# Fitting a nanobody to the strands of a DUF2577 protein

The chemical problem at this site was to satisfy greasy side chains, exposed strand backbone and nearby charges all at once. The target was a DUF2577 domain-containing protein from Lysinibacillus fusiformis. Nothing here was tested at the bench: both the structures and the effects on binding were computed.

Target sequence: MMFKERENVKSEFIVVGKVLQTAPLKVADGAEISVDEGDELIVTKTIKTLIQSGELKIDDKVLMISDNGKYAAIDKVV

Starting nanobody: QVQLQESGGGLVQAGGSLRLSCAASEHLDSLGTLGWFRQAPGKEREFVAAIVLLIDLTYYADSVKGRFTISRDNAKRTQYLQMSSLKPEDTAVYYCAASRRNLISKSPERFAYWGQGTQVTVSS

Computed backbone of the complex, before any changes:
């Protein structure tokens, strides 16, 4: 007789992005989508450190979590 | 938009091998993750194998690991599923699938493009 609480729909998923530019950070999600650091792309301290040290370069790959057009860039993928 | 066409299915004895092909209507560079799913009668479509093209990462369902290998030929715009040590429980319709994103997922709802399917029947 009690209604089951609506389950959260899983909306986040893992994608691998390609660095298009580092200052400011721009990352491609596939062939058609790119996002710039800001409201739609947040970064970890790890990513910030890699940018500042020059260890993140154009064409490097980054692991990202994607959710409804928003992204978190987590770390460089080797 | 992207059209996928499977081929290579058929009847094979248990322990045998079969290679499935999936031709794409455009160059594979425009795609991110390529995959294979299967569906047996009365069951849900289940994940088999995928490759994330940007990083050349392959991953498999536990039930096929060590027996199946996903690969591709960019010049032919084709992905392949090499199946070895086939078992009767591998009997299903096999579908190739694709996403334009380089996703790491086993969920069929994350893949936007699908072929029509090819039947694989493994007899004992």
């Amino acid at each position: 007789m009690m209604f089951k609480e609506r389950e959260n729909v899983k909306s986040e998923f893992i994608v691998v992005g390609k660095v298009l530019q580092t200052a400011p950070l721009k990352v491609a999600d596939g062939a058609e989508i790119s996002v710039d650091e800001g409201d739609e792309l947040i970064v970890t301290k790890t990513i910030k450190t890699l940018i500042q040290s020059g260890e993140l370069k154009i064409d490097d790959k980054v692991l990202m979590i994607s959710d409804n057009g928003k992204y978190a860039a987590i770390d460089k993928v080797v | 938009q992207v059209q996928l066409q499977e081929s290579g299915g058929g009847l094979v004895q248990a322990g045998g091998s079969l290679r499935l092909s999936c031709a794409a209507s455009e160059h594979l560079d425009s795609l991110g993750t390529l995959g294979w799913f299967r569906q047996a009668p009365g069951k849900e479509r289940e994940f088999v194998a995928a490759i994330v093209l940007l990083i050349d990462l392959t991953y498999y369902a536990d039930s096929v690991k060590g027996r199946f290998t996903i690969s591709r030929d960019n010049a032919k715009r084709t992905q392949y599923l090499q199946m070895s040590s086939l078992k009767p429980e591998d009997t299903a319709v096999y579908y190739c699938a694709a996403s334009r994103r380089n996703l790491i997922s086993k969920s069929p709802e994350r893949f936007a493009y699908w072929g029509q399917g090819t039947q694989v029947t493994v007899s004992s």

Numbering runs sequentially along each chain, without an antibody scheme. Every mutation was in the nanobody, and each mutant was compared with the parent, the best design up to that point.

## 1. L54W

Summary for L54W: a large predicted setback. In CDR2, L54 had rested against target V16, K18 and K61. With tryptophan, the complex could not be modelled reliably, so the cause stayed unclear.

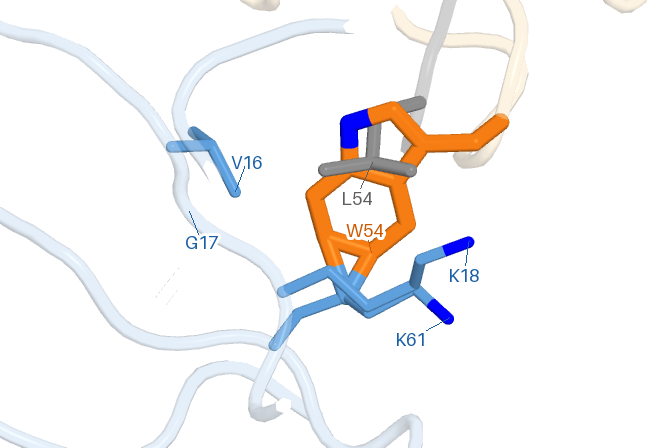
L54W near target V16, G17, K18 and K61, with the old side chain gray, the new one orange and the target blue. Dashes in these pictures mark polar contacts in a single prediction; the text counts only contacts that most of the models share.

## 2. E109G

With E109G, recognition of the target was predicted to deteriorate. Neither residue at this CDR3 position made steady contact with the target, so the contacts gave no explanation. Glycine may have loosened the loop.

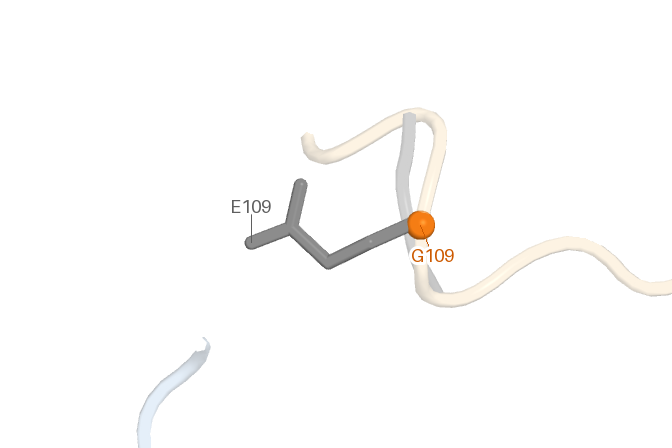
E109G, with no target residue close enough to draw.

## 3. R101N

The short version for R101N: worse predicted binding. R101, in CDR3, had touched target F13, formed a salt bridge with D29 and hydrogen-bonded to S66 and Y71. The mutant's placement was uncertain, but short, neutral asparagine presumably could not replace that network.

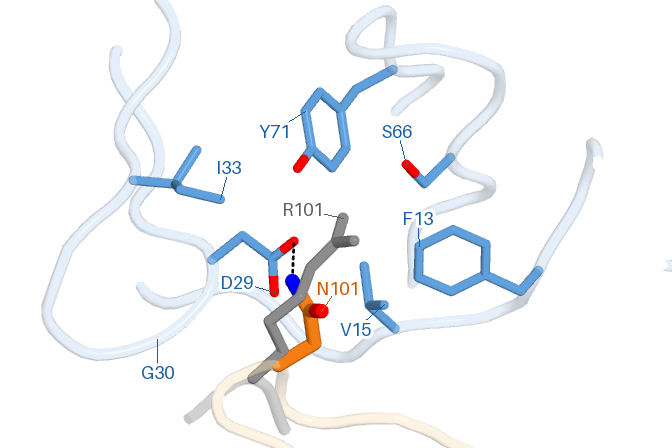
R101N among target F13, D29, S66 and Y71.

## 4. S30K, I104L, R110F

Together, S30K, I104L and R110F were a major predicted setback. S30, in CDR1, had only grazed target A31. In CDR3, I104 had paired backbones with target I14 and touched I14 and V16, while R110 had met target F13 and hydrogen-bonded to the K10 backbone. No dependable complex emerged, and no single mutation could be blamed.

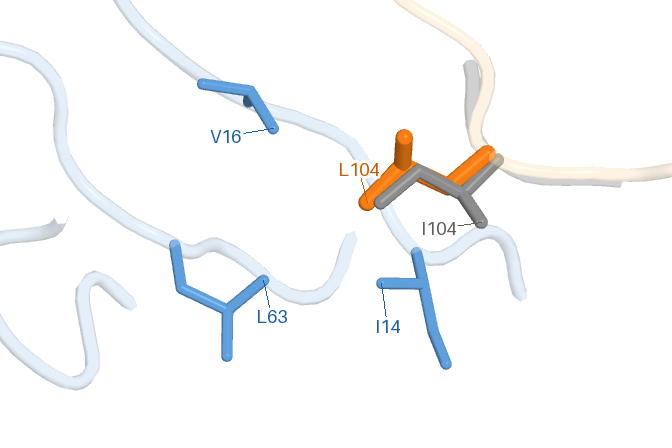
I104L beside target I14, V16 and L63.

## 5. L54R

With L54R, recognition was expected to deteriorate sharply, and the binding mode became uncertain. Arginine probably suited this spot poorly because it brought positive charge to leucine's place beside target K18 and K61.

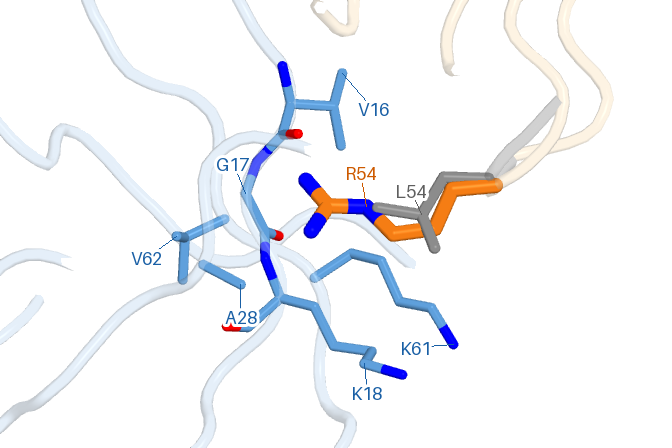
L54R laid onto the parent's pose, near target V16, K18 and K61.

## 6. R110F

The short version for R110F alone: binding was predicted to weaken. Phenylalanine still touched target F13 but lost the hydrogen bond to the K10 backbone. The ring apparently offered too little in return.

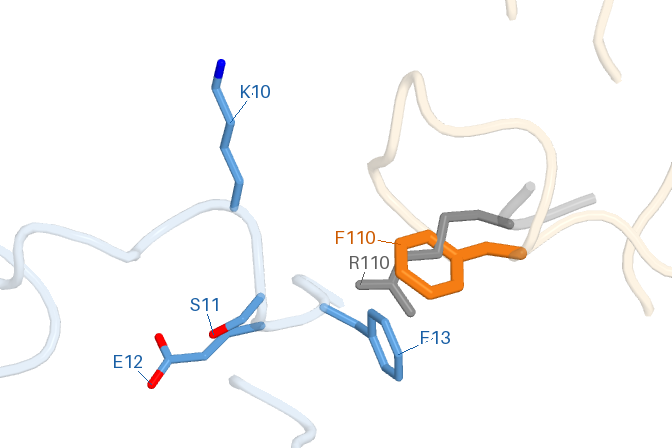
R110F alongside target K10, S11, E12 and F13.

## 7. L54D

Summary for L54D: a large predicted setback, with no trustworthy placement. Aspartate might seem a match for target K18 and K61, but leucine had also covered V16. Lysine stems are greasy too, and a small carboxylate was probably poor cover for that surface.

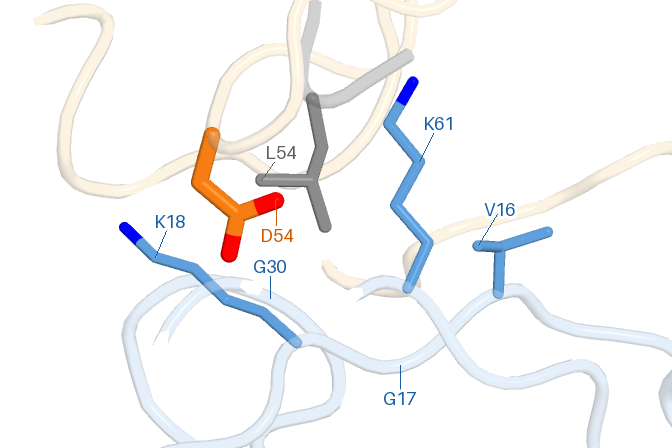
L54D near target V16, K18 and K61.

## 8. S30T, R101P, N102P

With S30T, R101P and N102P, predicted recognition fell steeply, and the complex was left unresolved. Beyond changing S30 near target A31, this removed the R101 network and altered N102, whose backbone had hydrogen-bonded to target V16. Proline lacks a backbone NH and pairs poorly with strands, though the individual effects could not be separated.

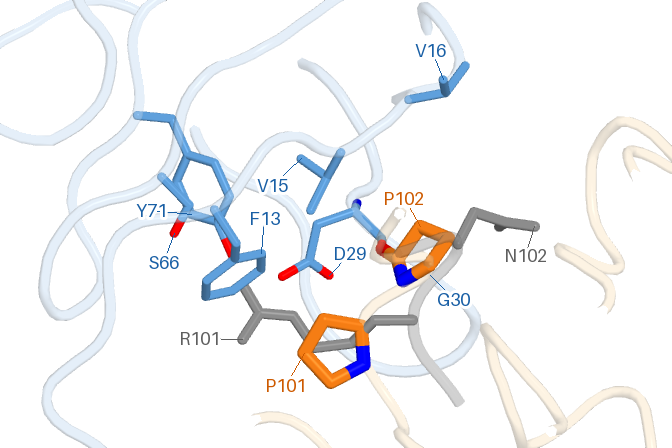
R101P and N102P near target F13, V16, D29, S66 and Y71.

## 9. R101E

The short version for R101E: much worse expected binding. No convincing pose was found. Reversing the charge would have turned the salt bridge with target D29 into a repulsion, a plausible cause.

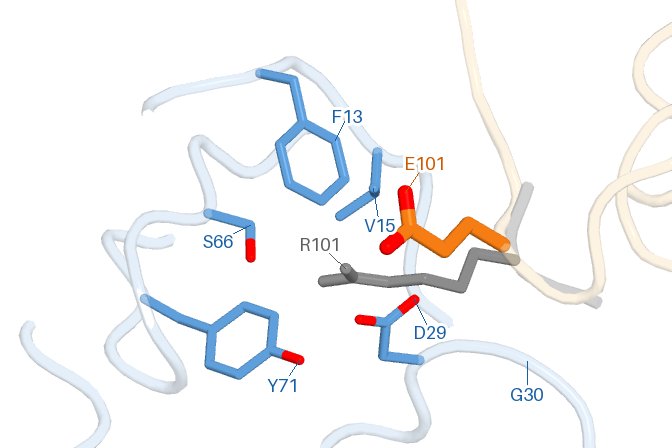
R101E laid onto the parent's pose, near target D29, S66 and Y71.

## 10. L103I

Summary for L103I: a predicted improvement, making this the new parent. Both side chains lay against target F13, so the contacts did not explain the gain. Beta-branched isoleucine favors extended backbone and may have steadied CDR3 between its strand-pairing residues, N102 and I104.

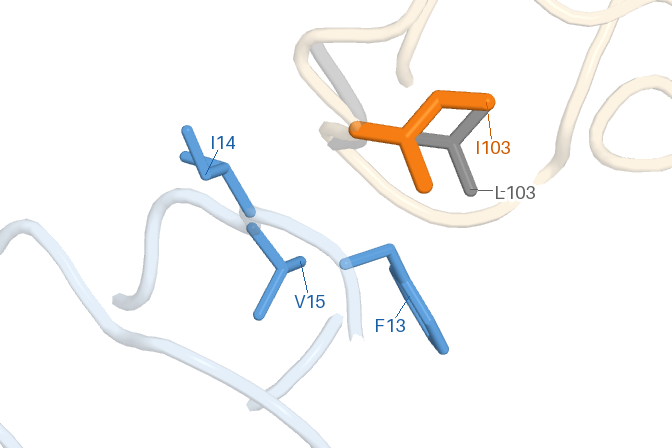
L103I beside target F13, I14 and V15.

## 11. N102P, I103V, I104F

With N102P, I103V and I104F, modelled recognition deteriorated badly. These residues had lain along target V16, F13 and I14 respectively, and the mutant could not be placed with confidence. Proline may have disrupted the backbone pairing, but the smaller valine or bulkier phenylalanine could also have contributed.

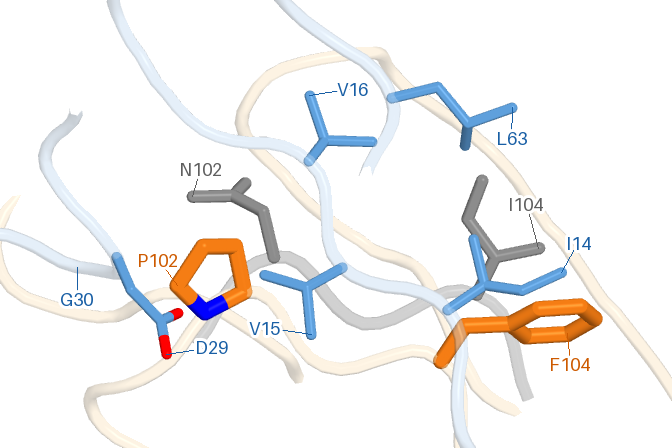
N102P and I104F near target I14, V15, V16 and L63.

## 12. L53K, L54W, R110A

The short version for L53K, L54W and R110A: better predicted binding, and all three were carried forward. W54 kept leucine's contacts with target V16, G17, K18 and K61 and reached A28 and G30 as well. Position 53 made no steady contact before or after. A110 still touched target F13 but gave up the K10 hydrogen bond, and the nanobody's R101 lost contact with F13.

The ring's wider coverage may have helped. However, L54W alone had fared much worse in the starting design, so its value apparently depended on the surrounding sequence, and no one mutation could take the credit.

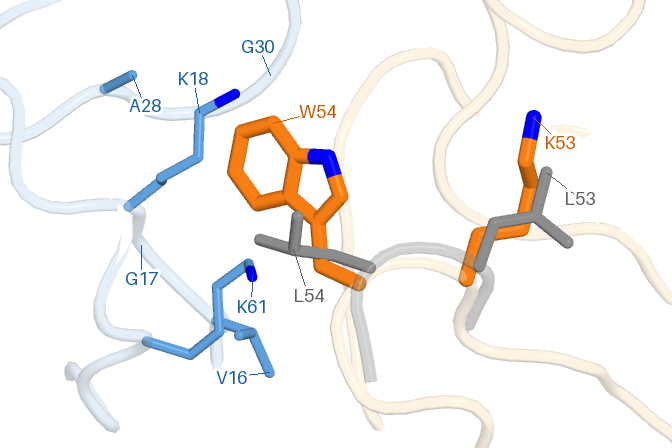
L54W and L53K, with target V16, G17, K18, A28, G30 and K61.

## 13. N102D

Summary for N102D: a severe predicted setback, with no reliable pose. N102 had bonded to target V16 through its backbone, which aspartate could do too, so the contacts did not account for this. The added negative charge may have been poorly tolerated.

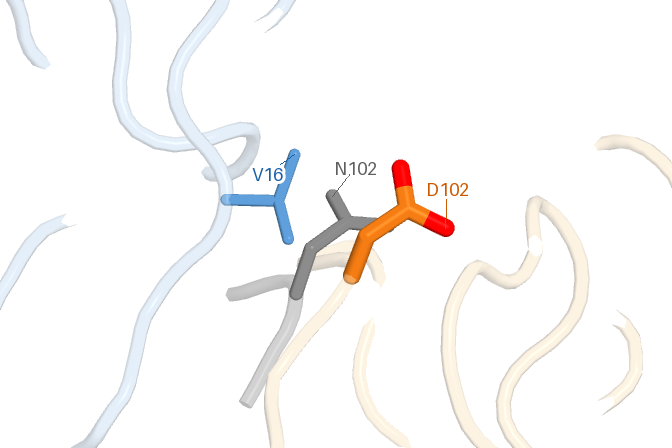
N102D next to target V16.

## 14. R101T

With R101T, recognition was predicted to weaken. Threonine still touched target D29, and the nanobody's W54 now did too, but the salt bridge and the hydrogen bond to S66 were gone. Mere contact seemed a poor substitute for those polar bonds.

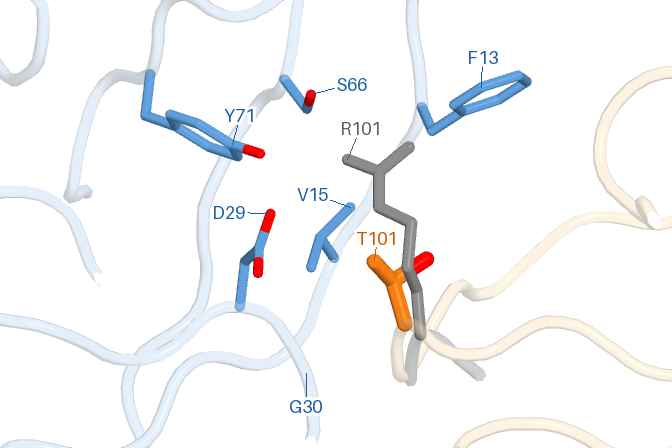
R101T near target D29, S66 and Y71.

## 15. R101Y

The short version for R101Y: binding was predicted to be far weaker. Tyrosine touched target D29 and A31 but made neither the salt bridge nor the bond to S66. Every replacement tried here lacked arginine's positive charge, suggesting that it mattered more than bulk.

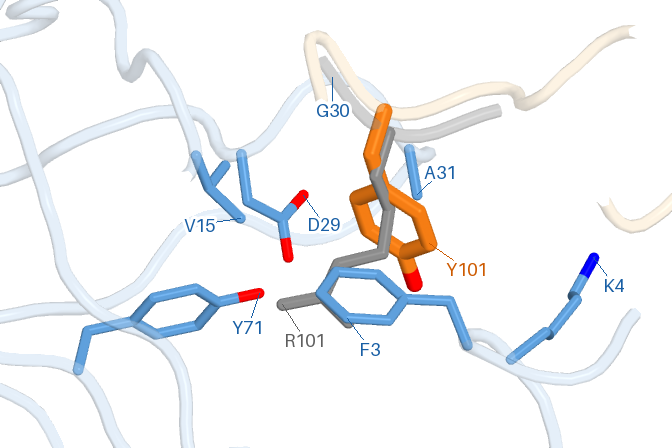
R101Y near target V15, D29, A31 and Y71.

## 16. W54Q

Summary for W54Q: a large predicted setback, leaving the binding mode in doubt. Tryptophan had spread over target V16, G17, K18, A28, G30 and K61. Like arginine and aspartate earlier, glutamine was probably too polar for this patch.

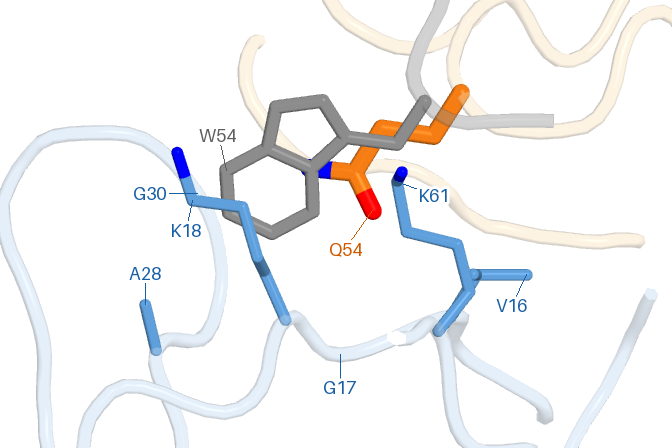
W54Q facing target V16, K18, A28, G30 and K61.

## 17. I55Y, N102R, I104T

With I55Y, N102R and I104T, expected recognition dropped sharply, and no credible complex formed in the model. I55, in CDR2, had nestled against target V16, K61 and V77, while N102 and I104 had paired with the target strand. Replacing both isoleucines may have spoiled the greasy cover over V16, but no mutation was isolated.

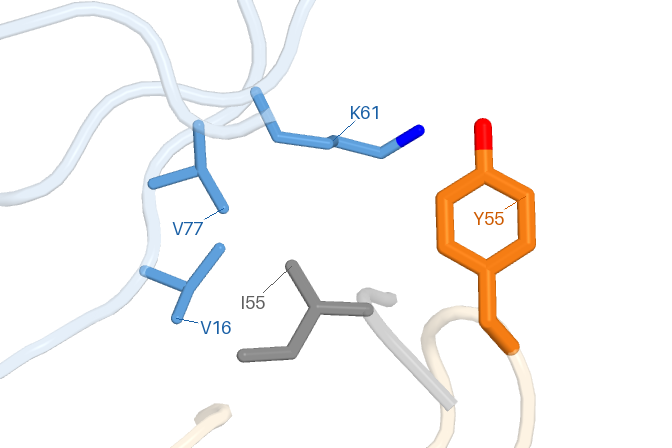
I55Y laid onto the parent's pose, near target V16, K61 and V77.

## 18. S99N

The short version for S99N: better expected binding, so it was kept. Neither residue at this CDR3 position touched the target steadily, but neighboring R100 gained contact with target E32, forming a salt bridge in the resulting model. Asparagine may have acted indirectly by adjusting the loop.

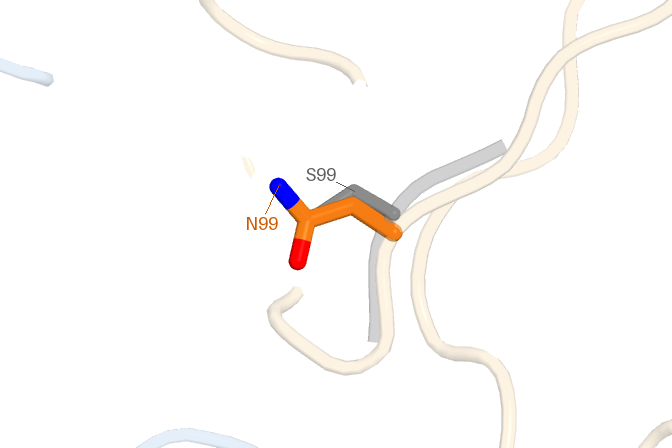
S99N, with no target residue near enough to show.

## What this target wants

The best design carried L53K, L54W, S99N, L103I and R110A. It had a confidently modelled interface and was predicted to bind far better than the start.

Final nanobody: QVQLQESGGGLVQAGGSLRLSCAASEHLDSLGTLGWFRQAPGKEREFVAAIVKWIDLTYYADSVKGRFTISRDNAKRTQYLQMSSLKPEDTAVYYCAANRRNIISKSPEAFAYWGQGTQVTVSS

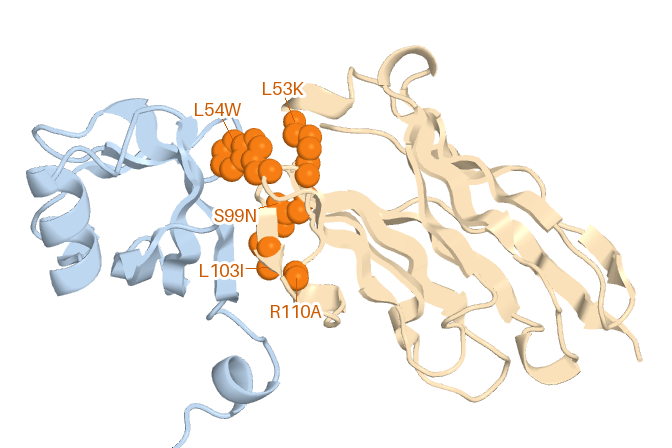
The final complex, with the target pale blue, the nanobody pale orange and side chains changed from the start as orange spheres.

The predictions favored a CDR3 lying along the target strand, with the nanobody's N102 and I104 pairing backbones with target V16 and I14, and I103 against target F13. They favored arginine at 101 for target D29 and S66, and the best design added R100 against target E32, with asparagine next door at 99. In CDR2, they favored hydrophobic cover over target V16 and the nearby lysines: I55, plus leucine at 54 or, in the company of K53, I103 and A110, tryptophan.

The changes to avoid, by the same predictions, were polar or charged residues at 54, replacement of R101, aspartate at 102, glycine at 109 and phenylalanine at 110. Prolines at 101 and 102 and replacements of I55 or I104 also looked risky, although they were only tried in combinations.